# Antibody Fv design against a phage tail assembly chaperone-like domain-containing protein from Rhodobiaceae bacterium

Target sequence: MSKTIVNLTNPGKDPVDGDEIEERQGSLTINYTYLKSSETEDDKARFWRDMELKNTDPMASIPDWPNRDKYLAYRTKLRDWPSTSDFPDTKPTL

Starting heavy and light chains, each numbered sequentially: VH: QVQLVQSGAEVRKPGASVKVSCKASGDNFDFYSYSWVRQAPGQGLEWMGSISSMSGFTAYAQKFQGRVTITADESTSTAYMELSSLRSEDTAIYYCARDFFSNFGFDSWGKGTLVTVSS VL: DIQMTQSPSTLSASIGDRVTITCRASEGIHNFLAWYQQKPGKAPKLLIYKASNLQSGAPSRFSGSGSGTDFTLTISSLQPDDFATYYCQQSYGDTRTFGGGTKLEIK

Folding the sequences together gives this model.
Amino acid sequence: MSKTIVNLTNPGKDPVDGDEIEERQGSLTINYTYLKSSETEDDKARFWRDMELKNTDPMASIPDWPNRDKYLAYRTKLRDWPSTSDFPDTKPTL
Amino acid sequence: QVQLVQSGAEVRKPGASVKVSCKASGDNFDFYSYSWVRQAPGQGLEWMGSISSMSGFTAYAQKFQGRVTITADESTSTAYMELSSLRSEDTAIYYCARDFFSNFGFDSWGKGTLVTVSS
Amino acid sequence: DIQMTQSPSTLSASIGDRVTITCRASEGIHNFLAWYQQKPGKAPKLLIYKASNLQSGAPSRFSGSGSGTDFTLTISSLQPDDFATYYCQQSYGDTRTFGGGTKLEIK
């Protein structure tokens, strides 16, 4: 059975970190976020932060989302993290 | 591509606790939420709670609040669910499931862990 | 917790039939609803996410529609492989709730 890979975020392009990928093999289909191995701890931490921002986009964009203010504050912590002394060792928390 | 490998079947007496594990093989554990869903024999699916390994945030179904504890260990890529004060009604298959975003549903499931509570 | 009311609880149908299953949320959930298929002895399998998006690998005869509180799963032409139990599940906010399930049986 051959495996088919589809880039849902950037159709027709090779995946970059953060792209949503759909893999098909026979009747099995799996969706995941593409992550290429990071070369440094800073790179891994920045990629994690970027994915966490992407994962919380619905909370920010929907005014009625439960506990929305907490997610907005968290997103500010995420954006500011690379400029703090906690980066890359200590991840922000919700 | 991720596989969720759950710990083996458990037998417990009423009043005891049980802790079930779910090891994620594959991509970084830190990027996902993990949920626990149970199914009693002949019954429907029942969401128990979740942990965002990304933020450490946990949420629990009201029915299980106070009895269930969900944790994660990043270093071993493993999520855990502990259910205390067990009763015969807790006999069920316990599934772990991965949520890429809370918005996409559970796209990967473990095979389930049978927990039997009997005198 | 948001309640999900799924109907019917049991549905008998023949191969080739068009089948519809409905799910109602106790409050608005926008489009944060998923549909799952489960066969005996197996874990559930995601079919539809965000109300209307077909999960990759799911047969194209499955479709989902709805928003807000009222949602529908449709199988356009029932196949032997489709006899299973179907669950809806809301994912709005921090908690999740499954519907009671619809067992789809051969007539």
């Amino acid at each position: 059975m051959s495996k088919t890979i589809v880039n849902l975020t950037n159709p027709g392009k090779d995946p970059v970190d953060g792209d949503e990928i759909e893999e098909r093999q026979g009747s099995l289909t799996i969706n995941y976020t593409y992550l290429k191995s990071s070369e440094t701890e800073d790179d891994k931490a920045r990629f994690w932060r970027d994915m966490e921002l992407k994962n919380t986009d619905p909370m920010a964009s929907i005014p009625d989302w439960p506990n929305r203010d907490k997610y907005l504050a968290y997103r500010t912590k995420l954006r500011d993290w690379p400029s703090t002394s906690d980066f890359p060792d200590t991840k922000p928390t919700l | 591509q991720v596989q969720l490998v759950q710990s083996g079947a458990e037998v417990r007496k009423p009043g005891a606790s049980v802790k079930v594990s779910c090891k994620a093989s594959g991509d970084n554990f830190d990027f996902y939420s993990y949920s626990w869903v149970r199914q009693a024999p002949g019954q429907g699916l029942e969401w128990m709670g979740s942990i965002s390994s990304m933020s450490g945030f946990t949420a629990y179904a009201q029915k299980f609040q106070g009895r269930v504890t969900i944790t994660a260990d990043e270093s071993t890529s493993t999520a855990y669910m502990e259910l205390s004060s067990l009763r015969s009604e807790d006999t069920a298959i316990y599934y772990c499931a991965r949520d890429f975003f809370s918005n996409f549903g559970f796209d990967s499931w473990g095979k389930g862990t049978l927990v039997t509570v009997s005198s | 917790d948001i309640q999900m009311t799924q109907s019917p609880s049991t549905l008998s149908a023949s191969i080739g039939d068009r089948v519809t299953i409905t799910c109602r949320a106790s409050e608005g959930i926008h489009n944060f609803l998923a549909w799952y298929q489960q066969k005996p002895g197996k874990a559930p399998k995601l079919l539809i996410y965000k109300a209307s998006n077909l999960q990759s690998g799911a047969p194209s005869r499955f479709s989902g529609s709805g928003s807000g509180t009222d949602f529908t799963l449709t199988i356009s032409s029932l196949q032997p492989d489709d006899f299973a139990t179907y669950y809806c599940q809301q994912s709005y906010g921090d908690t999740r709730t499954f519907g009671g399930g619809t067992k789809l049986e051969i007539k």

All structures and binding changes here are computed, and none has been confirmed by measurement.

## Hydrophobic contacts of the CDR loops

Judged against the starting design, the first incumbent, heavy F57I + light H30F confers much weaker predicted binding. In the incumbent, heavy F57 rests on target L94 and light H30 on target I62. The variant has no reliable pose, so the cost of losing the heavy ring cannot be separated from that of losing the light histidine's polarity.

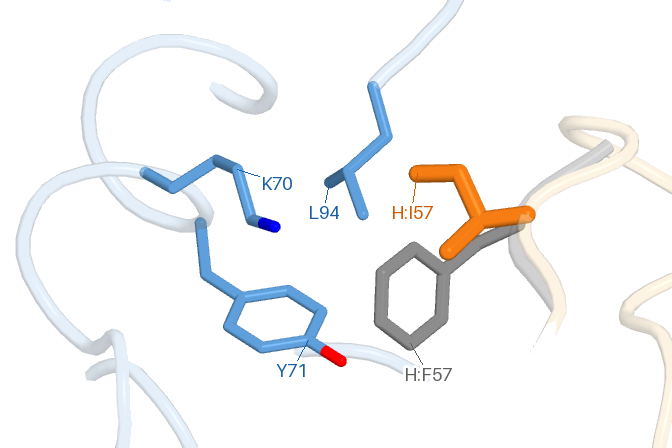
Heavy F57I (old side chain gray, new orange) is laid onto the earlier pose near target K70, Y71 and L94 (blue). Here and below, any dashes link polar atoms that lie close in one sampled model; the text counts only contacts that most of the models share.

The modelled affinity of heavy F31T+M54K+S102I comes out behind the incumbent's. Heavy F31 covers the target's helical F47, W48 and M51, whereas threonine reaches only W48. Lysine at heavy 54 leaves target W48, E52 and N55 for the like-charged K91, and heavy 102 stays unengaged. The pose moves, breaking the salt bridge from heavy E74 to target K91. Reduced hydrophobic cover is a plausible cause.

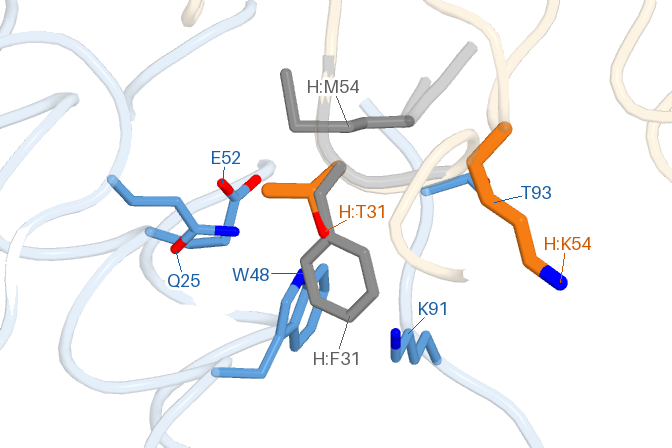
Heavy F31T+M54K is shown near target W48, E52 and K91, with the old binder laid onto the new pose.

For heavy F100Y+D107R + light Y92D, the computed verdict is a severely impaired binder. In the incumbent, heavy F100 touches target T33 and heavy D107 has no stable partner. Light Y92 lies against target W65 and P66 and hydrogen-bonds to the D64 backbone. Aspartate would put an acid beside an acid, but no dependable pose emerges to test that explanation.

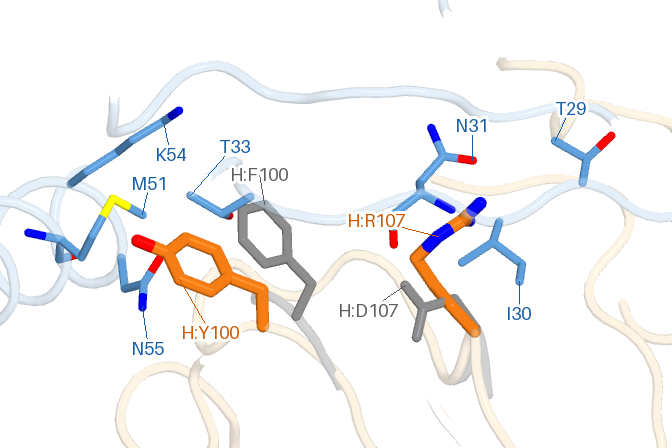
Heavy F100Y+D107R is laid onto the earlier pose near target T33, M51 and N55.

## CDR-L3 and other loop positions

Benchmarked against the incumbent, light D94S ranks lower for predicted binding. The CDR-L3 aspartate hydrogen-bonds to target N67 and Y71. Serine, shorter and uncharged, holds neither, and new contacts from heavy Y32 and F100 in the shifted pose do not compensate. This lone substitution suggests that the carboxylate is an anchor.

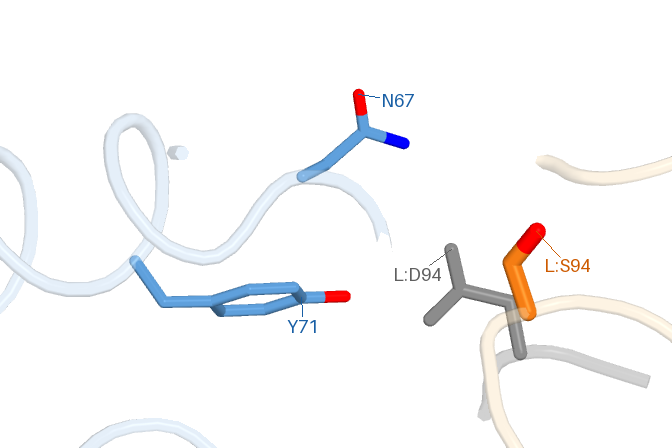
Light D94S is shown with target N67 and Y71.

Heavy F104L + light S56N confers essentially no change in expected binding. Neither position, in CDR-H3 and CDR-L2 respectively, steadily contacts the target before or after. A shift brings heavy N103 against target W65 without evident benefit, and the incumbent stays.

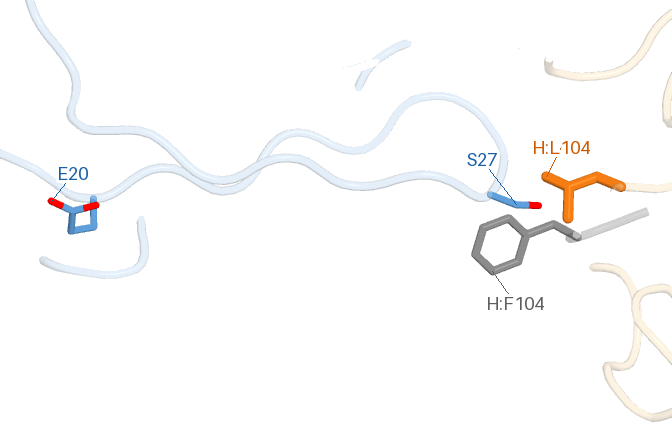
Heavy F104L is shown with target E20 and S27.

The predicted affinity of light H30I+Y92L falls far behind the incumbent's. The original rings meet the target loop containing I62, D64, W65 and P66. Their aliphatic replacements offer neither flat faces nor side-chain hydrogen bonds, which may matter here, though the model cannot place this variant with confidence.

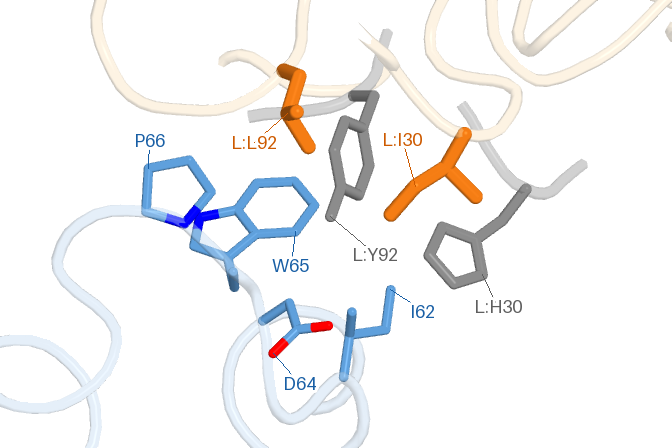
Light H30I+Y92L is shown with target I62, D64, W65 and P66.

For heavy M54F + light D94Y, the modelled verdict is a greatly impaired binder. Rigid rings replace both the flexible methionine against target W48, E52 and N55 and the carboxylate bonded to target N67 and Y71. No trustworthy pose results. Losing the aspartate probably contributes, given light D94S, but the phenylalanine's share is unknown.

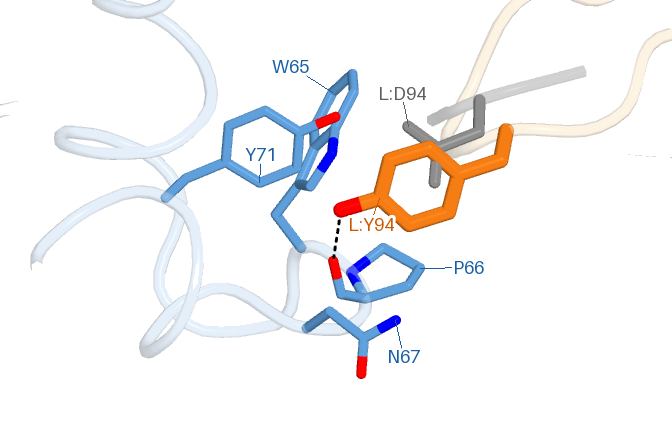
Light D94Y is shown with target W65, P66, N67 and Y71.

## CDR-H1 and CDR-H3 along the target's helical face

Heavy D30E+N103D ranks level with the incumbent for computed binding and is not kept. Heavy D30 makes a backbone hydrogen bond to target W48 and a salt bridge with K91, while the longer glutamate only grazes them. Heavy D103 brushes target P58, and heavy M54 gains target M51 as the pose adjusts. Either the changes offset one another or the lost bonds contribute little.

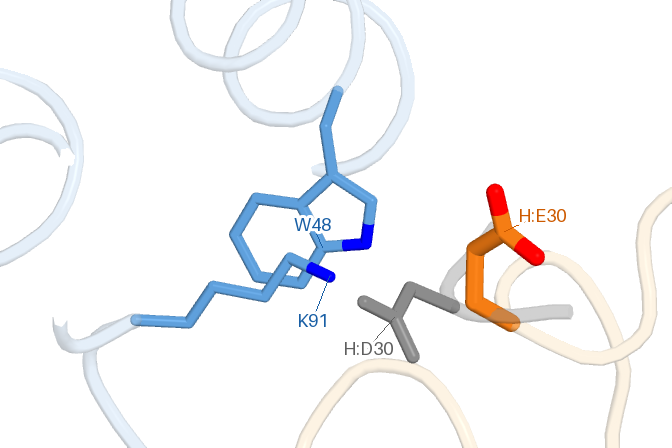
Heavy D30E is shown with target W48 and K91.

Judged against the incumbent, heavy N103Y confers improved predicted binding. The asparagine has no lasting contact, but tyrosine lies against target N55 and P58 and hydrogen-bonds to the backbone of K54 and N55. A long ring with a polar tip appears to suit this helical surface. The pose also shifts: heavy M54 gains target M51, heavy S55 forms a backbone hydrogen bond with target L94, and heavy E74 loses its salt bridge. This variant becomes the incumbent.

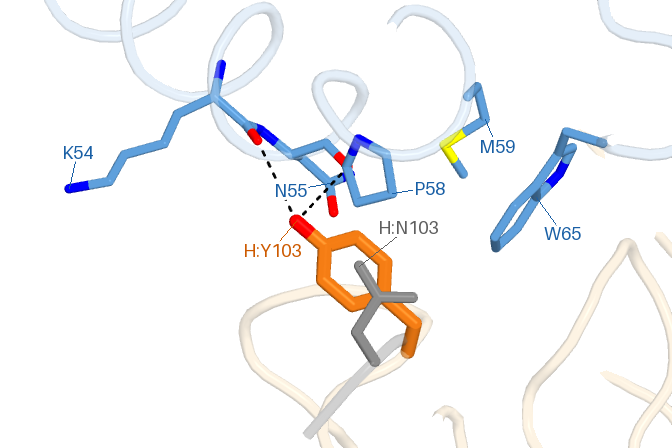
Heavy N103Y is shown with target K54, N55, P58, M59 and W65.

The expected affinity of heavy S53L+S102H + light Y92F comes out ahead of the incumbent's. Heavy H102 leans on target M59, where serine offered a backbone hydrogen bond to N55. Light F92 gives up the tyrosine's hydrogen bonds to target D64 but lies against D64, W65 and P66, suggesting that the ring matters more than the hydroxyl. Light H30 also gains target D64, while heavy 53 stays out of contact. All three substitutions carry forward, with no way to credit any one.

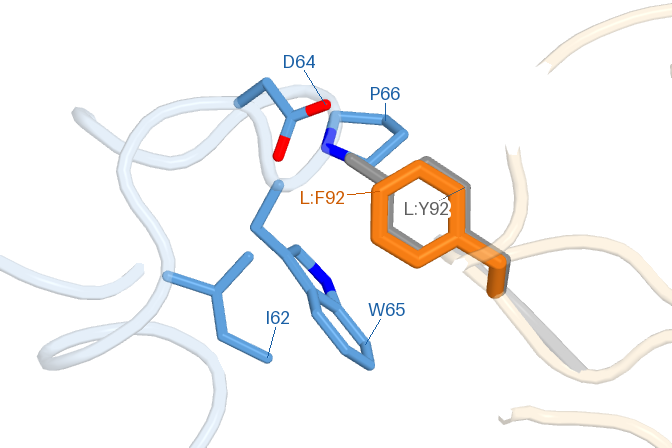
Light Y92F is shown near target D64, W65 and P66, with the old binder laid onto the new pose.

For heavy F100L+F101M + light Y49W, the predicted verdict is an impaired binder. Heavy F100 now touches target Q25, L28 and M51, all of which leucine loses. Heavy F101 meets target L28, K54 and N55, whereas methionine only skims N55 and M59. Light 49, in the framework, makes no steady contact either way, and heavy D30 loses its bond to target W48. The slimmer CDR-H3 side chains probably leave space unfilled.

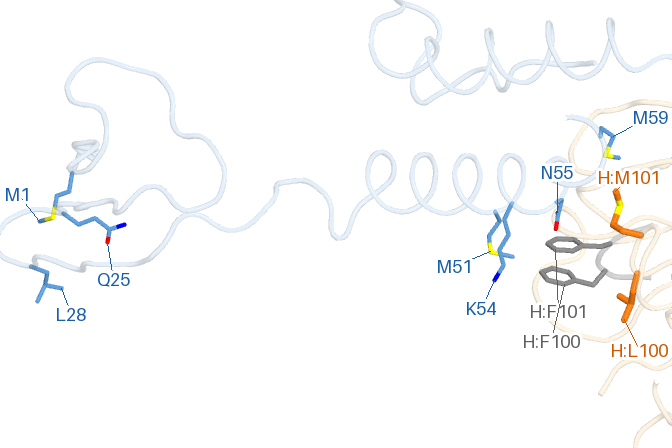
Heavy F100L+F101M is shown with target Q25, L28, M51, K54 and N55.

## CDR-H2 and the edge of the interface

Benchmarked against the incumbent, heavy N28Q+S55Q ranks far lower for modelled binding. Heavy 28 trades a faint contact with target Q25 for one with F47. Heavy Q55 keeps the serine's contacts with target Y74 and L94 and adds a hydrogen bond to E52, while heavy M54 and F104 also gain partners. The contacts do not explain the drop.

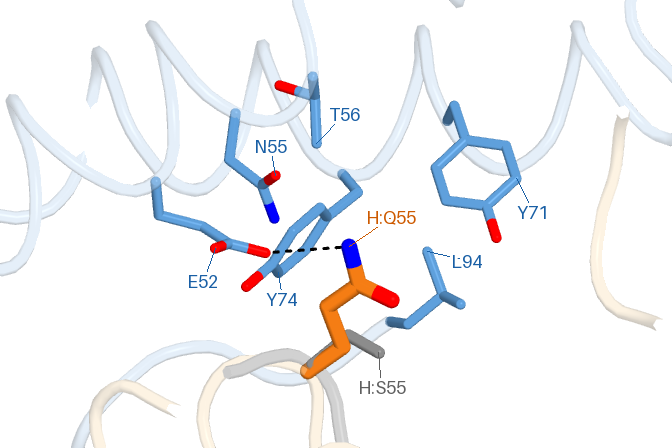
Heavy S55Q is shown with target E52, Y74 and L94.

Heavy N28D alone confers no appreciable change in computed binding, so the incumbent stands. The asparagine grazes target Q25, and aspartate grazes Q25 and K3. The new charge forms no salt bridge with that lysine, which fits a peripheral position in CDR-H1.

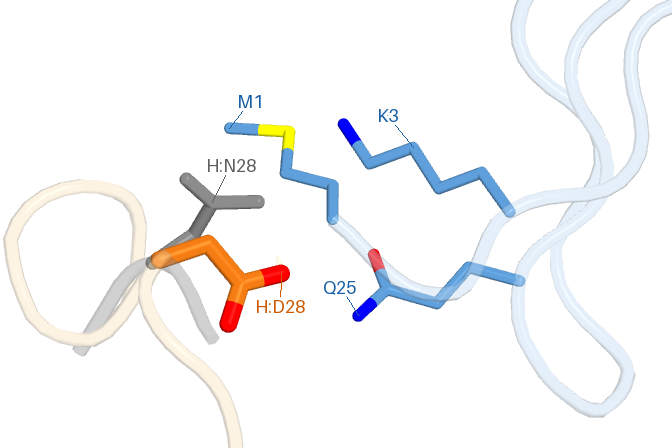
Heavy N28D is shown with target M1, K3 and Q25.

The predicted affinity of heavy D99I + light N31E comes out ahead of the incumbent's. Neither position holds a steady target contact before or after, so direct interactions do not account for the gain. The pose moves, and an indirect effect on CDR-H3 or CDR-L1 shape is possible. Both substitutions join the incumbent.

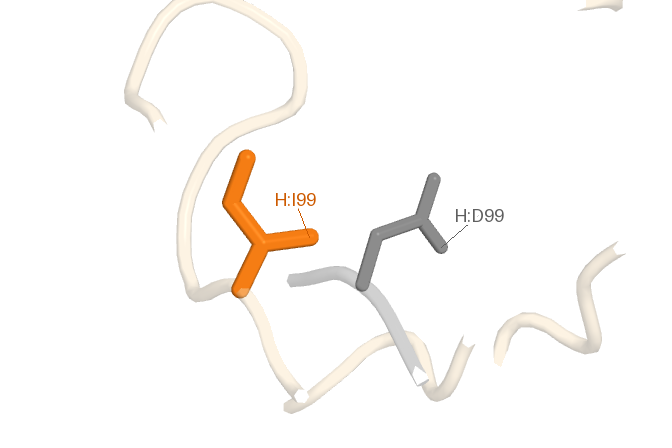
Heavy D99I is shown with no target residue close enough to draw.

## CDR-L3, CDR-H3 and their surroundings

For light S91K+D94Y, the computed verdict is a strongly impaired binder. Light 91 only brushes target W65 with either side chain. Light D94 now pairs with target K70 as well as hydrogen-bonding to N67 and Y71. Tyrosine rests against N67 and Y71 in a shifted pose but makes none of those bonds. Bulk seems a poor substitute for the acid, although the added lysine may also cost something.

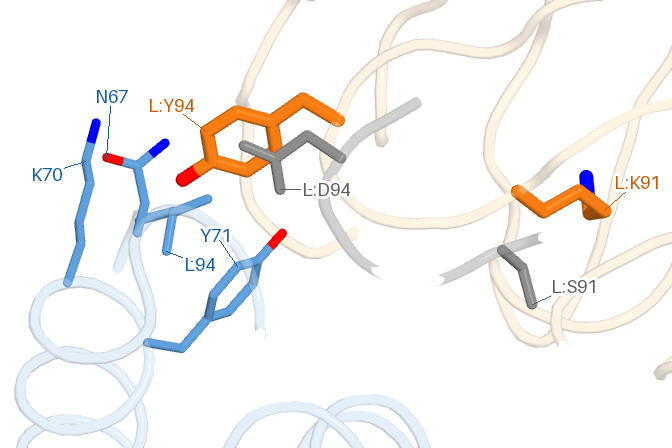
Light S91K+D94Y is shown with target N67, K70 and Y71.

Heavy F100L+F101L ranks below the incumbent for expected binding. Heavy F100 scarcely reaches target N55 in this incumbent, and leucine finds M51 instead. Heavy L101 keeps target K54 and N55 but loses M51, and the shift costs heavy Y103 its packing against target N55. The phenylalanines may help position their neighbor as well as cover the helix.

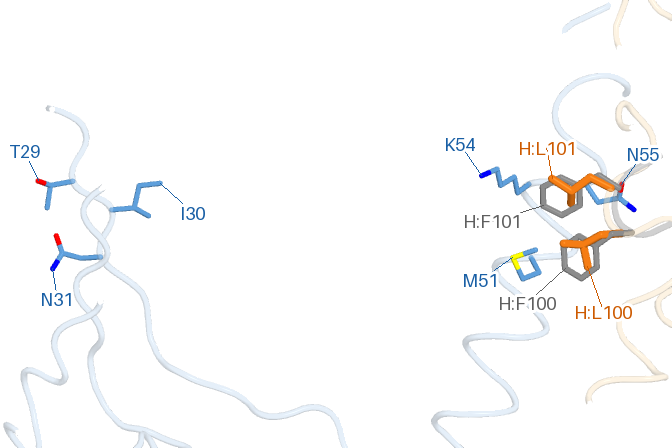
Heavy F100L+F101L is shown with target M51, K54 and N55.

Judged against the incumbent, heavy S52E+F104Y confers diminished predicted binding. Neither site steadily touches the target in either form. The pose nevertheless moves, removing heavy D30's backbone bond to target W48 and heavy S55's packing against target L94. The cost therefore looks indirect.

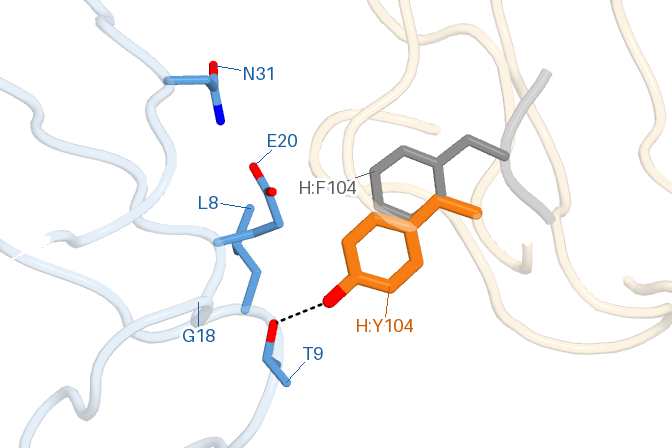
Heavy F104Y is shown with target L8, T9, E20 and N31.

The modelled affinity of heavy N28D, tested on the current incumbent, comes out even. Here neither asparagine nor aspartate has a stable partner, consistent with the earlier neutral result, and the substitution is not kept.

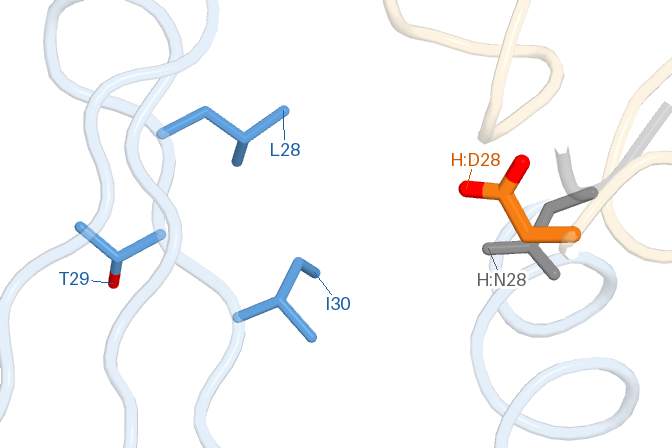
Heavy N28D is shown with target L28, T29 and I30.

## The resulting design

The best design carries heavy S53L+D99I+S102H+N103Y + light N31E+Y92F. It has a confidently modelled interface and is predicted to bind far better than the start.

Its sequence: VH: QVQLVQSGAEVRKPGASVKVSCKASGDNFDFYSYSWVRQAPGQGLEWMGSISLMSGFTAYAQKFQGRVTITADESTSTAYMELSSLRSEDTAIYYCARIFFHYFGFDSWGKGTLVTVSS VL: DIQMTQSPSTLSASIGDRVTITCRASEGIHEFLAWYQQKPGKAPKLLIYKASNLQSGAPSRFSGSGSGTDFTLTISSLQPDDFATYYCQQSFGDTRTFGGGTKLEIK

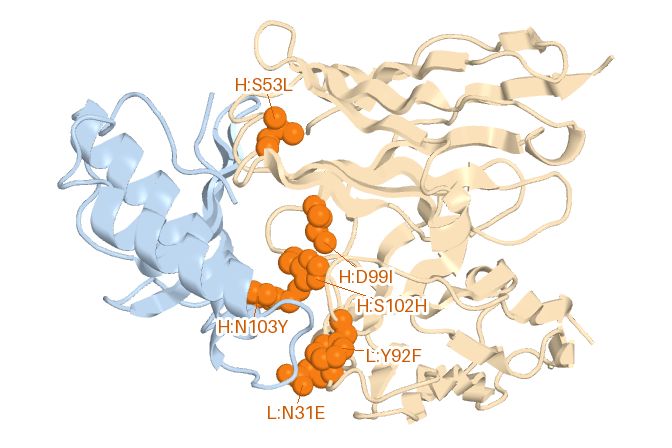
The whole final complex shows the target in pale blue, the binder in pale orange and side chains that differ from the start as orange spheres.

## What the target wants

Along the target's helical face, the predictions favor broad hydrophobic cover: heavy F31 over target F47, W48 and M51, and flexible heavy M54 over target W48, M51 and E52. CDR-H3 extends that cover with rings, placing heavy F101 on target M51, K54 and N55, and heavy H102 on target M59 and W65. Heavy Y103, against target N55 and P58, is the only gain traced to a single substitution.

The target loop from I62 to P66 appears to prefer rings too, supplied by light H30, F32 and F92, with no apparent need for a hydroxyl at light 92. Beside it, the predictions favor an acid at light 94 to engage target N67, K70 and Y71. Small heavy S55 and aromatic heavy F57 meet target L94. Heavy D30 bonds to target W48 and K91, though a variant with glutamate there is tolerated.

The predictions argue against removing the light 94 carboxylate. They also disfavor swapping interface rings for aliphatic or polar side chains, although that evidence comes from combined substitutions. Contacts alone are an incomplete guide: an added hydrogen bond can accompany a large predicted loss, and substitutions that never steadily touch the target can move predicted binding in either direction.